Designing a nanobody against a bacterial DUF4062 domain-containing protein

Target sequence: MSIKKKYQVFISSTYSDLIDERAAATQCLLDNNCIPVGMEQFPASDMSQMDYIKRMLDDCDYYILILGGRYGSLDRDGVGFTEKEYDYAISKGIPVMSFVFDKPENLPAKNCESTDEMRGKFTEFRKKFAQINW

Starting nanobody, numbered sequentially along its chain: QVQLQESGGGLEQPGGSLRLSCATSGVTLSRYLTGWYRQAPGKQRELVATFSTSGYTDYADFVEGRFTISRDNAKNTVYLQMNGLRPEDTAVYYCHAVGPGRPGEINKRYWGQGTQVTVSS

Predicted structure:
Amino acid sequence: MSIKKKYQVFISSTYSDLIDERAAATQCLLDNNCIPVGMEQFPASDMSQMDYIKRMLDDCDYYILILGGRYGSLDRDGVGFTEKEYDYAISKGIPVMSFVFDKPENLPAKNCESTDEMRGKFTEFRKKFAQINW
Amino acid sequence: QVQLQESGGGLEQPGGSLRLSCATSGVTLSRYLTGWYRQAPGKQRELVATFSTSGYTDYADFVEGRFTISRDNAKNTVYLQMNGLRPEDTAVYYCHAVGPGRPGEINKRYWGQGTQVTVSS
Repeated sequence: MSIKKKYQVFISSTYSDLIDERAAATQCLLDNNCIPVGMEQFPASDMSQMDYIKRMLDDCDYYILILGGRYGSLDRDGVGFTEKEYDYAISKGIPVMSFVFDKPENLPAKNCESTDEMRGKFTEFRKKFAQINW
Repeated sequence: QVQLQESGGGLEQPGGSLRLSCATSGVTLSRYLTGWYRQAPGKQRELVATFSTSGYTDYADFVEGRFTISRDNAKNTVYLQMNGLRPEDTAVYYCHAVGPGRPGEINKRYWGQGTQVTVSS
């Protein structure tokens, strides 16, 4: 007798600029009998954002990164939460799939970082997904 | 083709030191989370230390401050400095790297062949 397992999949992306993309990913996962998990469920509580992320990721089977034109909110140490999520997921051995916008310079200004500092952080993070030899 | 090659293992006495090296090719180290794992006979492979893509380090509790991971991007090499060695540190030590796949592909994981560390009892 076999029992169908539902896989938990964490969706990581900046939120306000990628609402439609997150919704589409969520629906795709639901259509494929997966359980989408993300920061939409983060309670406003004493728990730190990173503590919540770690607890959720420890139970996830897969991790999806969607990288648009923004680096996102910074933690106290100046590193973005999205980048910390990514580093944690790969350190735990979680399979990670990345979906990176090909030409972020063509995105509307409202969906990109507004300062040189934050655009620099975005560019450096995005470089981690560039392939020199495929 | 990504390749990882460990070296620096050997036989040591308790309290002694070893420096493990992991020479890498086919990667840009700053894009990869790198680390060291170990496996004693009959046991599961366990994490020893990681060097994140963002440059922060993390260690297993059993390390107790005795080991230090470092990365030299110019030499494409990751190191594990092991001090205060104990008989329970005896294991094969593996270098590990994890980096992105192509868009929409699962991340890629690479392992070295391992280097034996033996601490006499």

All structures and binding effects here come from computation, not from laboratory measurement.

Problem: Does T53V/R109N make the starting nanobody a weaker predicted binder?

Solution: Yes, far weaker, so the start remains the running best. The binder's T53 in CDR2 hydrogen-bonds to target D87 and K128, and its R109 in CDR3 rests against target G93. The variant cannot be placed reliably. Valine lacks threonine's hydroxyl, a plausible cost, though R109N may also contribute.

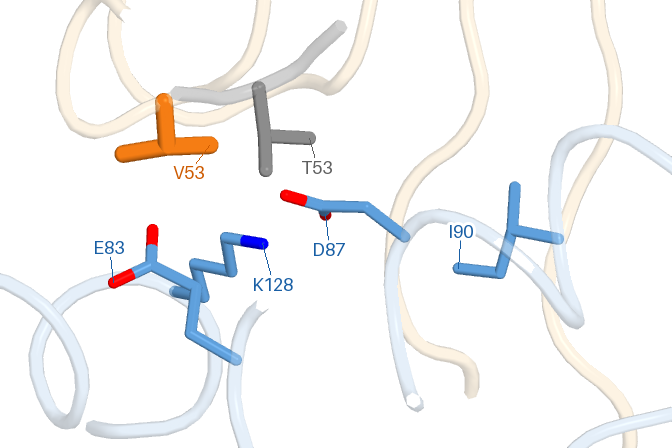
T53V near target D87 and K128, with the old side chain gray, the new one orange and target residues blue. Only one of the repeated predictions is pictured each time, with dashes for its possible hydrogen bonds; the description keeps to bonds found in a majority of the models.

Problem: Is it true that S54Y/P103Y would leave predicted binding unaffected?

Solution: No, it rises, and this becomes the running best. In CDR2, Y54 gives up serine's hydrogen bond to target D87 but lies across target V79, E83, K84 and D87. In CDR3, position 103 moves from target W134 to F99. The broad rings may cover more surface, but neither can be credited alone.

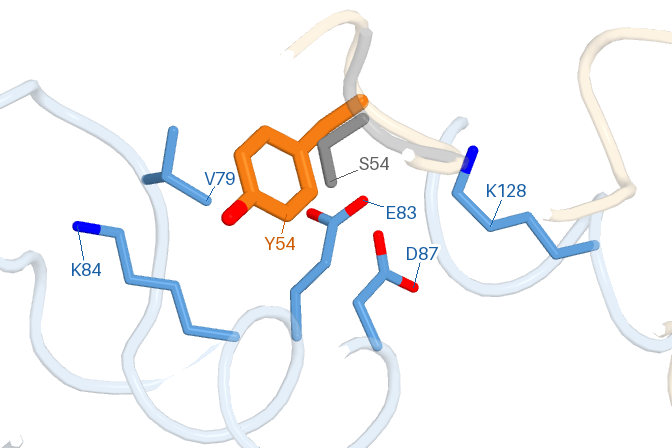
S54Y with target V79, E83, K84 and D87.

Problem: Is Y54F/N107I/R109H a predicted improvement or regression over the running best?

Solution: A regression, and it is dropped. The binder docks differently, with F54 at target D31, I107 at P36, V37 and E40, and H109 at P36 and Q41. Isoleucine cannot repeat the side-chain hydrogen bond from binder N107 to target V96's backbone, which may help unseat the earlier pose.

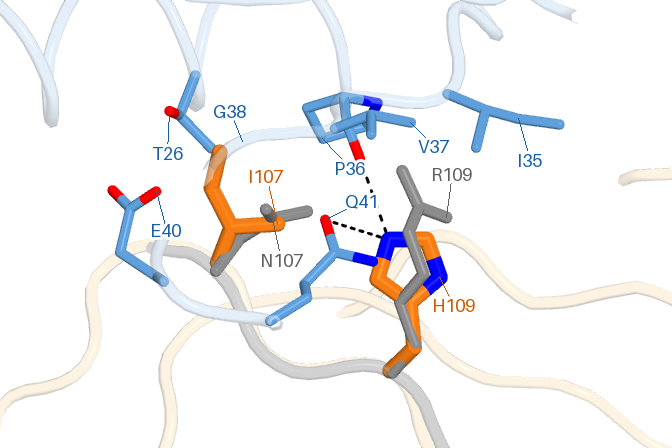
N107I/R109H near target P36, V37, E40 and Q41, with the old binder laid onto the new pose.

Problem: Could R102S/Y103L boost predicted affinity?

Solution: No, it likely falls sharply, and the trial is discarded. In CDR3, R102 only grazes target S98, while Y103 leans on target F99. No dependable pose emerges, and those modest contacts do not explain so large a loss.

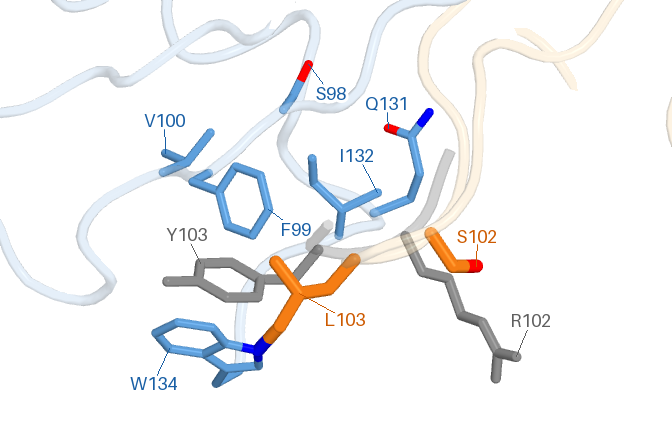
R102S/Y103L near target S98, F99 and V100.

Problem: How does L33F/Y103L look for predicted binding?

Solution: Poor: it deteriorates, and the running best stays. F33 in CDR1 touches target D87, I90 and S91 as leucine did, and L103 still meets target F99. Binder T53, however, loses its hydrogen bonds to target D87, perhaps because the bulkier F33 displaces CDR2.

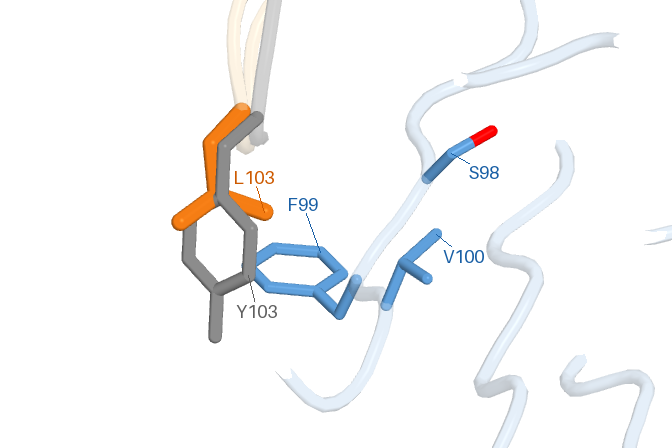
Y103L beside target S98, F99 and V100.

Problem: Does Y32N/T53V/P100I weaken the binder in the prediction?

Solution: Yes, greatly, and it is set aside. Binder Y32 in CDR1 brushes target I132, T53 bonds to target D87 and K128, and P100 in CDR3 sits against target F129. The variant has no trustworthy placement. T53V has now appeared in two such variants, which casts suspicion on it without isolating it.

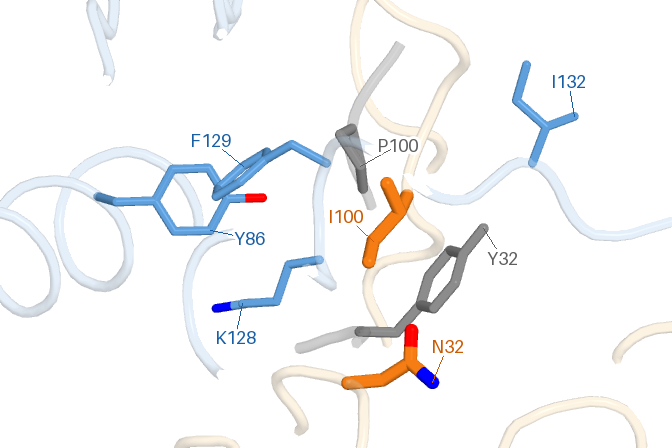
Y32N/P100I near target K128, F129 and I132.

Problem: Is it true that Y32S/E105M/R109H would leave modelled binding unaffected?

Solution: No, it drops steeply, so nothing carries forward. Binder Y32 and E105 make only glancing contacts, while R109 hydrogen-bonds to target I90's backbone. No credible complex forms. Histidine's shorter reach might forfeit that bond, but the cause is uncertain.

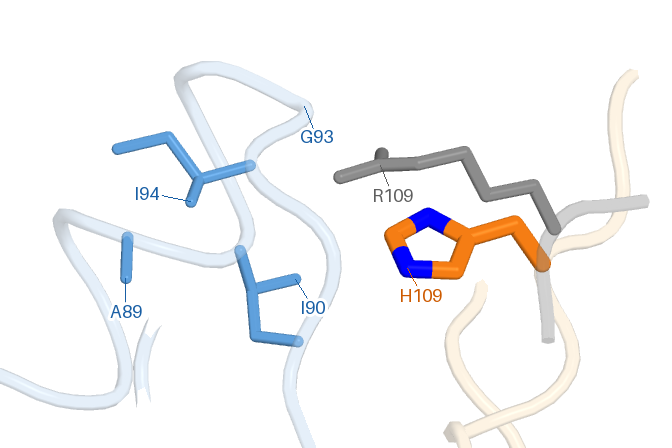
R109H near target I90, G93 and I94.

Problem: Is Y54T/P100Y/G104H expected to be an improvement or a regression in binding?

Solution: An improvement, and the new running best. Where proline touched only target F129, binder Y100 nestles among target Y86, I90, F125, K128 and F129 and hydrogen-bonds to D87. A ring with a polar tip suits this greasy patch with a charged rim. T54 trades tyrosine's packing for hydrogen bonds to target E83 and K128. H104 loses glycine's backbone bond to target S98 and finds no steady partner.

The pose shifts too: binder Y37 and Y56 gain contacts, while R31 lets go of target K127 and K128. Y100 is a tempting explanation, but the substitutions came together.

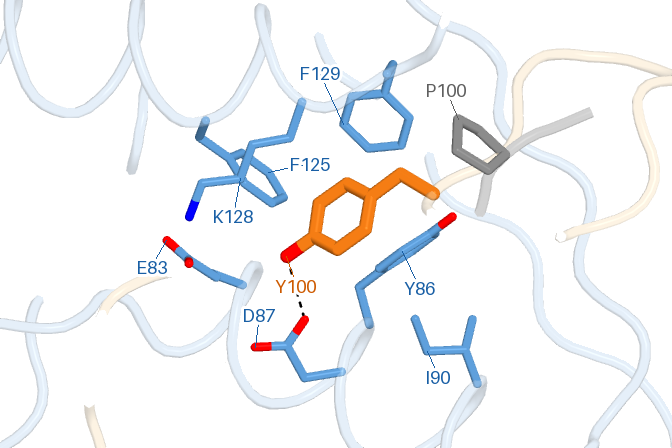
P100Y among target Y86, D87, I90, F125, K128 and F129.

Problem: Could G101K/R102N/Y103F raise computed affinity?

Solution: No, it likely plunges, and the running best stands. Binder G101's backbone bonds to target Y86 and S98, while Y103 touches target F99 and bonds to S98, V100 and D102. No reliable pose remains. Lysine may crowd the loop, and phenylalanine lacks a hydroxyl, perhaps outweighing any relief from removing binder R102's charge near target R126.

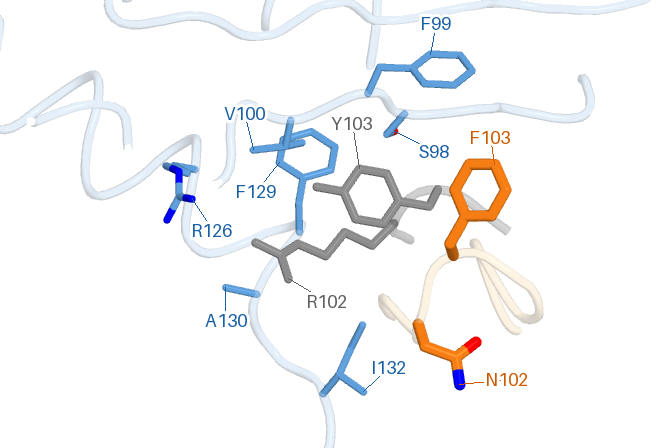
R102N/Y103F near target S98, F99, V100 and R126.

Problem: How does T53S/Y103S look for modelled binding?

Solution: Poor: it declines, and is not kept. Binder S53 only skims target K128, and S103 loses tyrosine's hold on the target strand at S98 to V100. Binder Y100 also loses its bond to target D87. Despite new contacts elsewhere, the smaller side chains seem to loosen the fit.

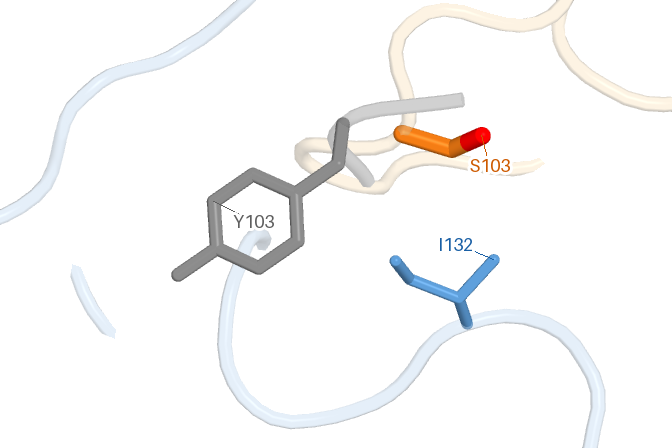
Y103S with target I132, the old binder laid onto the new pose.

Problem: Does S52A/T53A/Y103G make this a weaker predicted binder?

Solution: Yes, much weaker, and it is rejected. Binder S52 hardly meets target D87, but T53 bonds to target K128 and Y103 holds the strand. The variant finds no convincing pose, plausibly because CDR2 and CDR3 lose anchors together.

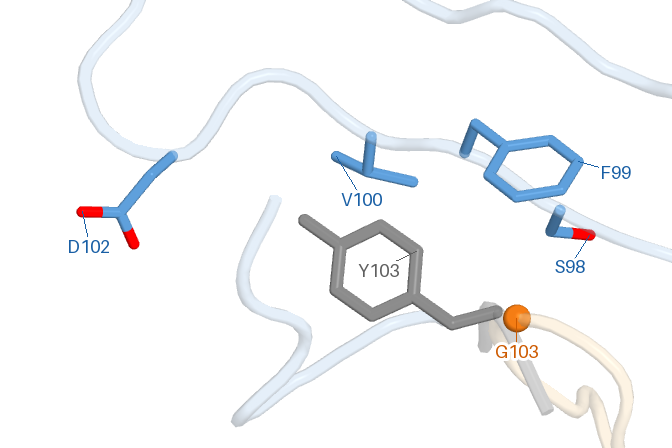
Y103G near target S98, F99, V100 and D102.

Problem: Is it true that S52R/N107G/R109I would leave expected binding unaffected?

Solution: No, it drops heavily, and the running best is retained. Binder N107 hydrogen-bonds to target Y86, and R109 to target I90's backbone. Neither replacement has a side chain that can do this, and arginine may crowd position 52 beside target D87. The variant's placement is unresolved.

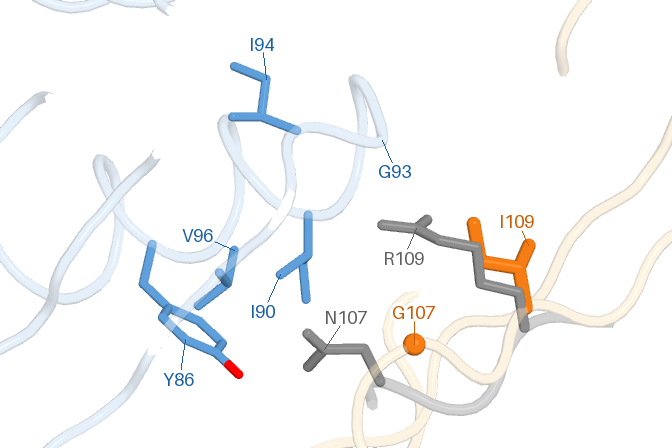
N107G/R109I near target Y86, I90 and G93, with the variant laid onto the earlier pose.

Problem: In predicted binding, is L33A/T54Y an improvement or a regression?

Solution: A large regression, with no dependable pose, so it is dropped. Alanine shortens binder L33, which covers target D87, I90 and S91, and tyrosine replaces T54, which bonds to target E83 and K128. Tyrosine was accommodated here earlier, so the loss may reflect the shifted pose, the missing leucine or both.

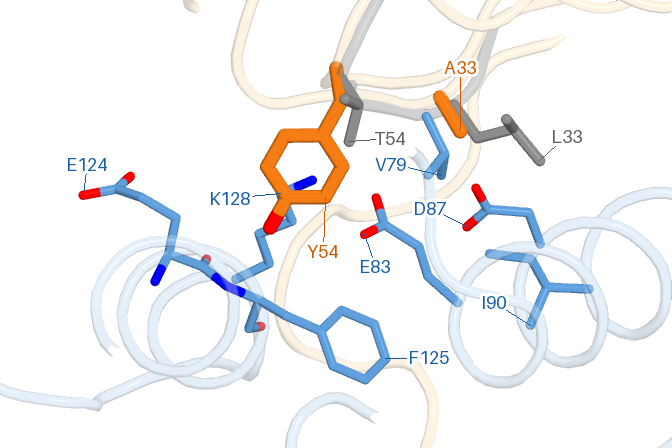
L33A/T54Y near target E83, D87, I90 and K128, with the variant laid onto the earlier pose.

Problem: Could Y56R/Y100F/E105I boost modelled binding?

Solution: No, it likely falls a long way, and is discarded. Binder Y56 in CDR2 lies against target V79 and K84, and both it and Y100 hydrogen-bond to target D87. Binder E105 merely brushes target Q131. No reliable complex results. Phenylalanine cannot keep Y100's bond, and arginine may be repelled by target K84.

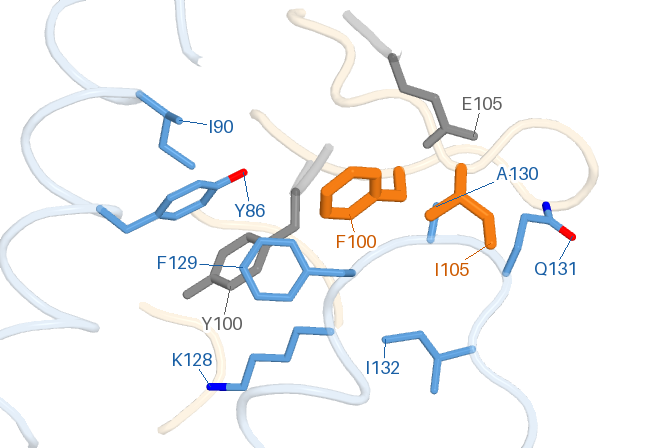
Y100F/E105I near target Y86, I90, F129 and Q131, with the variant laid onto the earlier pose.

Problem: How does T54D/Y103A look for predicted binding?

Solution: Poor: it deteriorates, leaving the running best in place. Binder D54 forms a salt bridge with target K128 but also sits near the like-charged E83, whereas neutral threonine bonds to both. A103 only grazes target M97 and S98. Either the repulsion or the lost ring could be responsible.

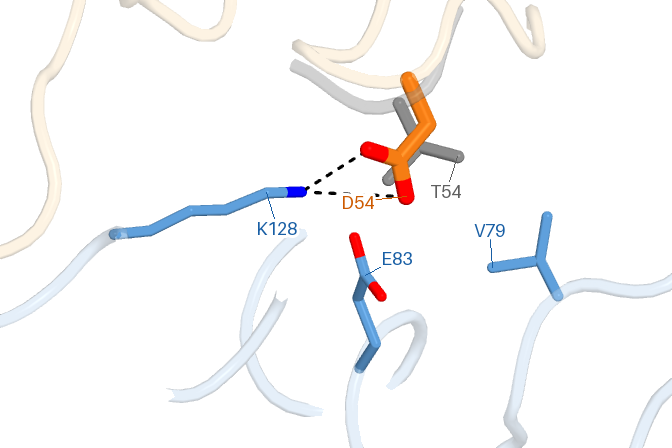
T54D with target V79, E83 and K128.

Problem: Does Y100F/G101K/R102K weaken computed binding?

Solution: Yes, drastically, and it is not adopted. The variant cannot be docked with confidence. It removes the binder Y100 hydroxyl that bonds to target D87, adds bulk at G101 and keeps a positive charge near target R126. Y100F and G101K each appeared in earlier steep losses, but neither is tested alone.

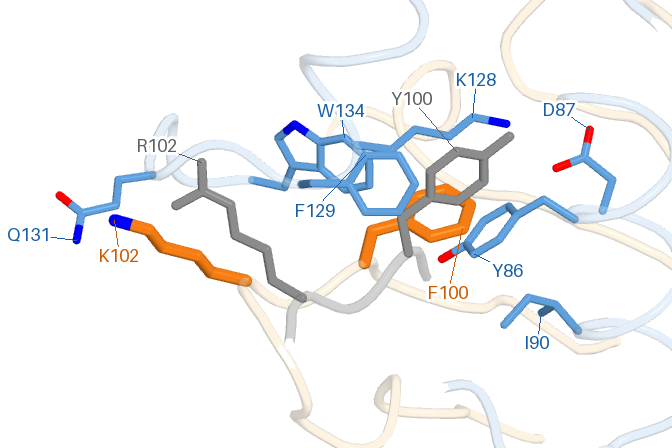
Y100F/R102K near target Y86, D87, I90 and F129.

The overall best comes from the Y54T/P100Y/G104H trial and differs from the start by S54T/P100Y/P103Y/G104H. It is predicted to bind far better than the start, with moderate confidence in its interface.

Final sequence: QVQLQESGGGLEQPGGSLRLSCATSGVTLSRYLTGWYRQAPGKQRELVATFSTTGYTDYADFVEGRFTISRDNAKNTVYLQMNGLRPEDTAVYYCHAVGYGRYHEINKRYWGQGTQVTVSS

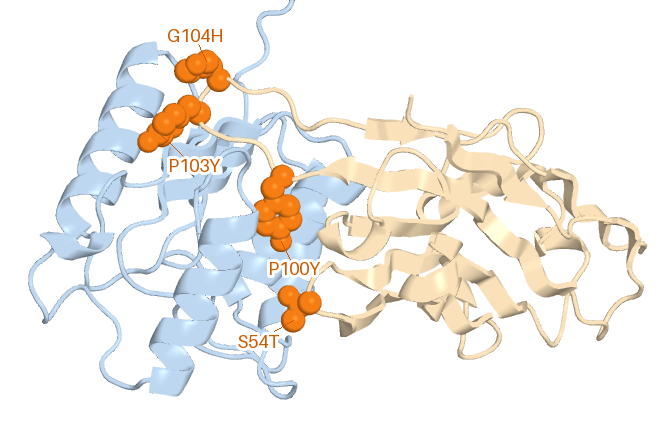
The final complex, with the target pale blue, the binder pale orange and side chains that differ from the start as orange spheres.

The predictions favor a binder that grips the target helix from E83 to S91, the region from F125 to F129, and the strand around S98. In CDR3 they favor tyrosine at 100 to fill the hydrophobic patch and bond to target D87, glycine at 101 for a close backbone approach, tyrosine at 103 along the strand, and hydrogen-bonding side chains at 107 and 109. In CDR2 they favor small, neutral threonines at 53 and 54, beside target K128 and E83, and tyrosine at 56. Binder L33 and V98 cover target I90, and binder D58 pairs with target K54.

They disfavor stripping hydroxyls from binder positions 53 and 100, shrinking 103, adding bulk at 101, resizing L33 or placing an acid beside target E83. Because every trial combines substitutions, these preferences remain inferences.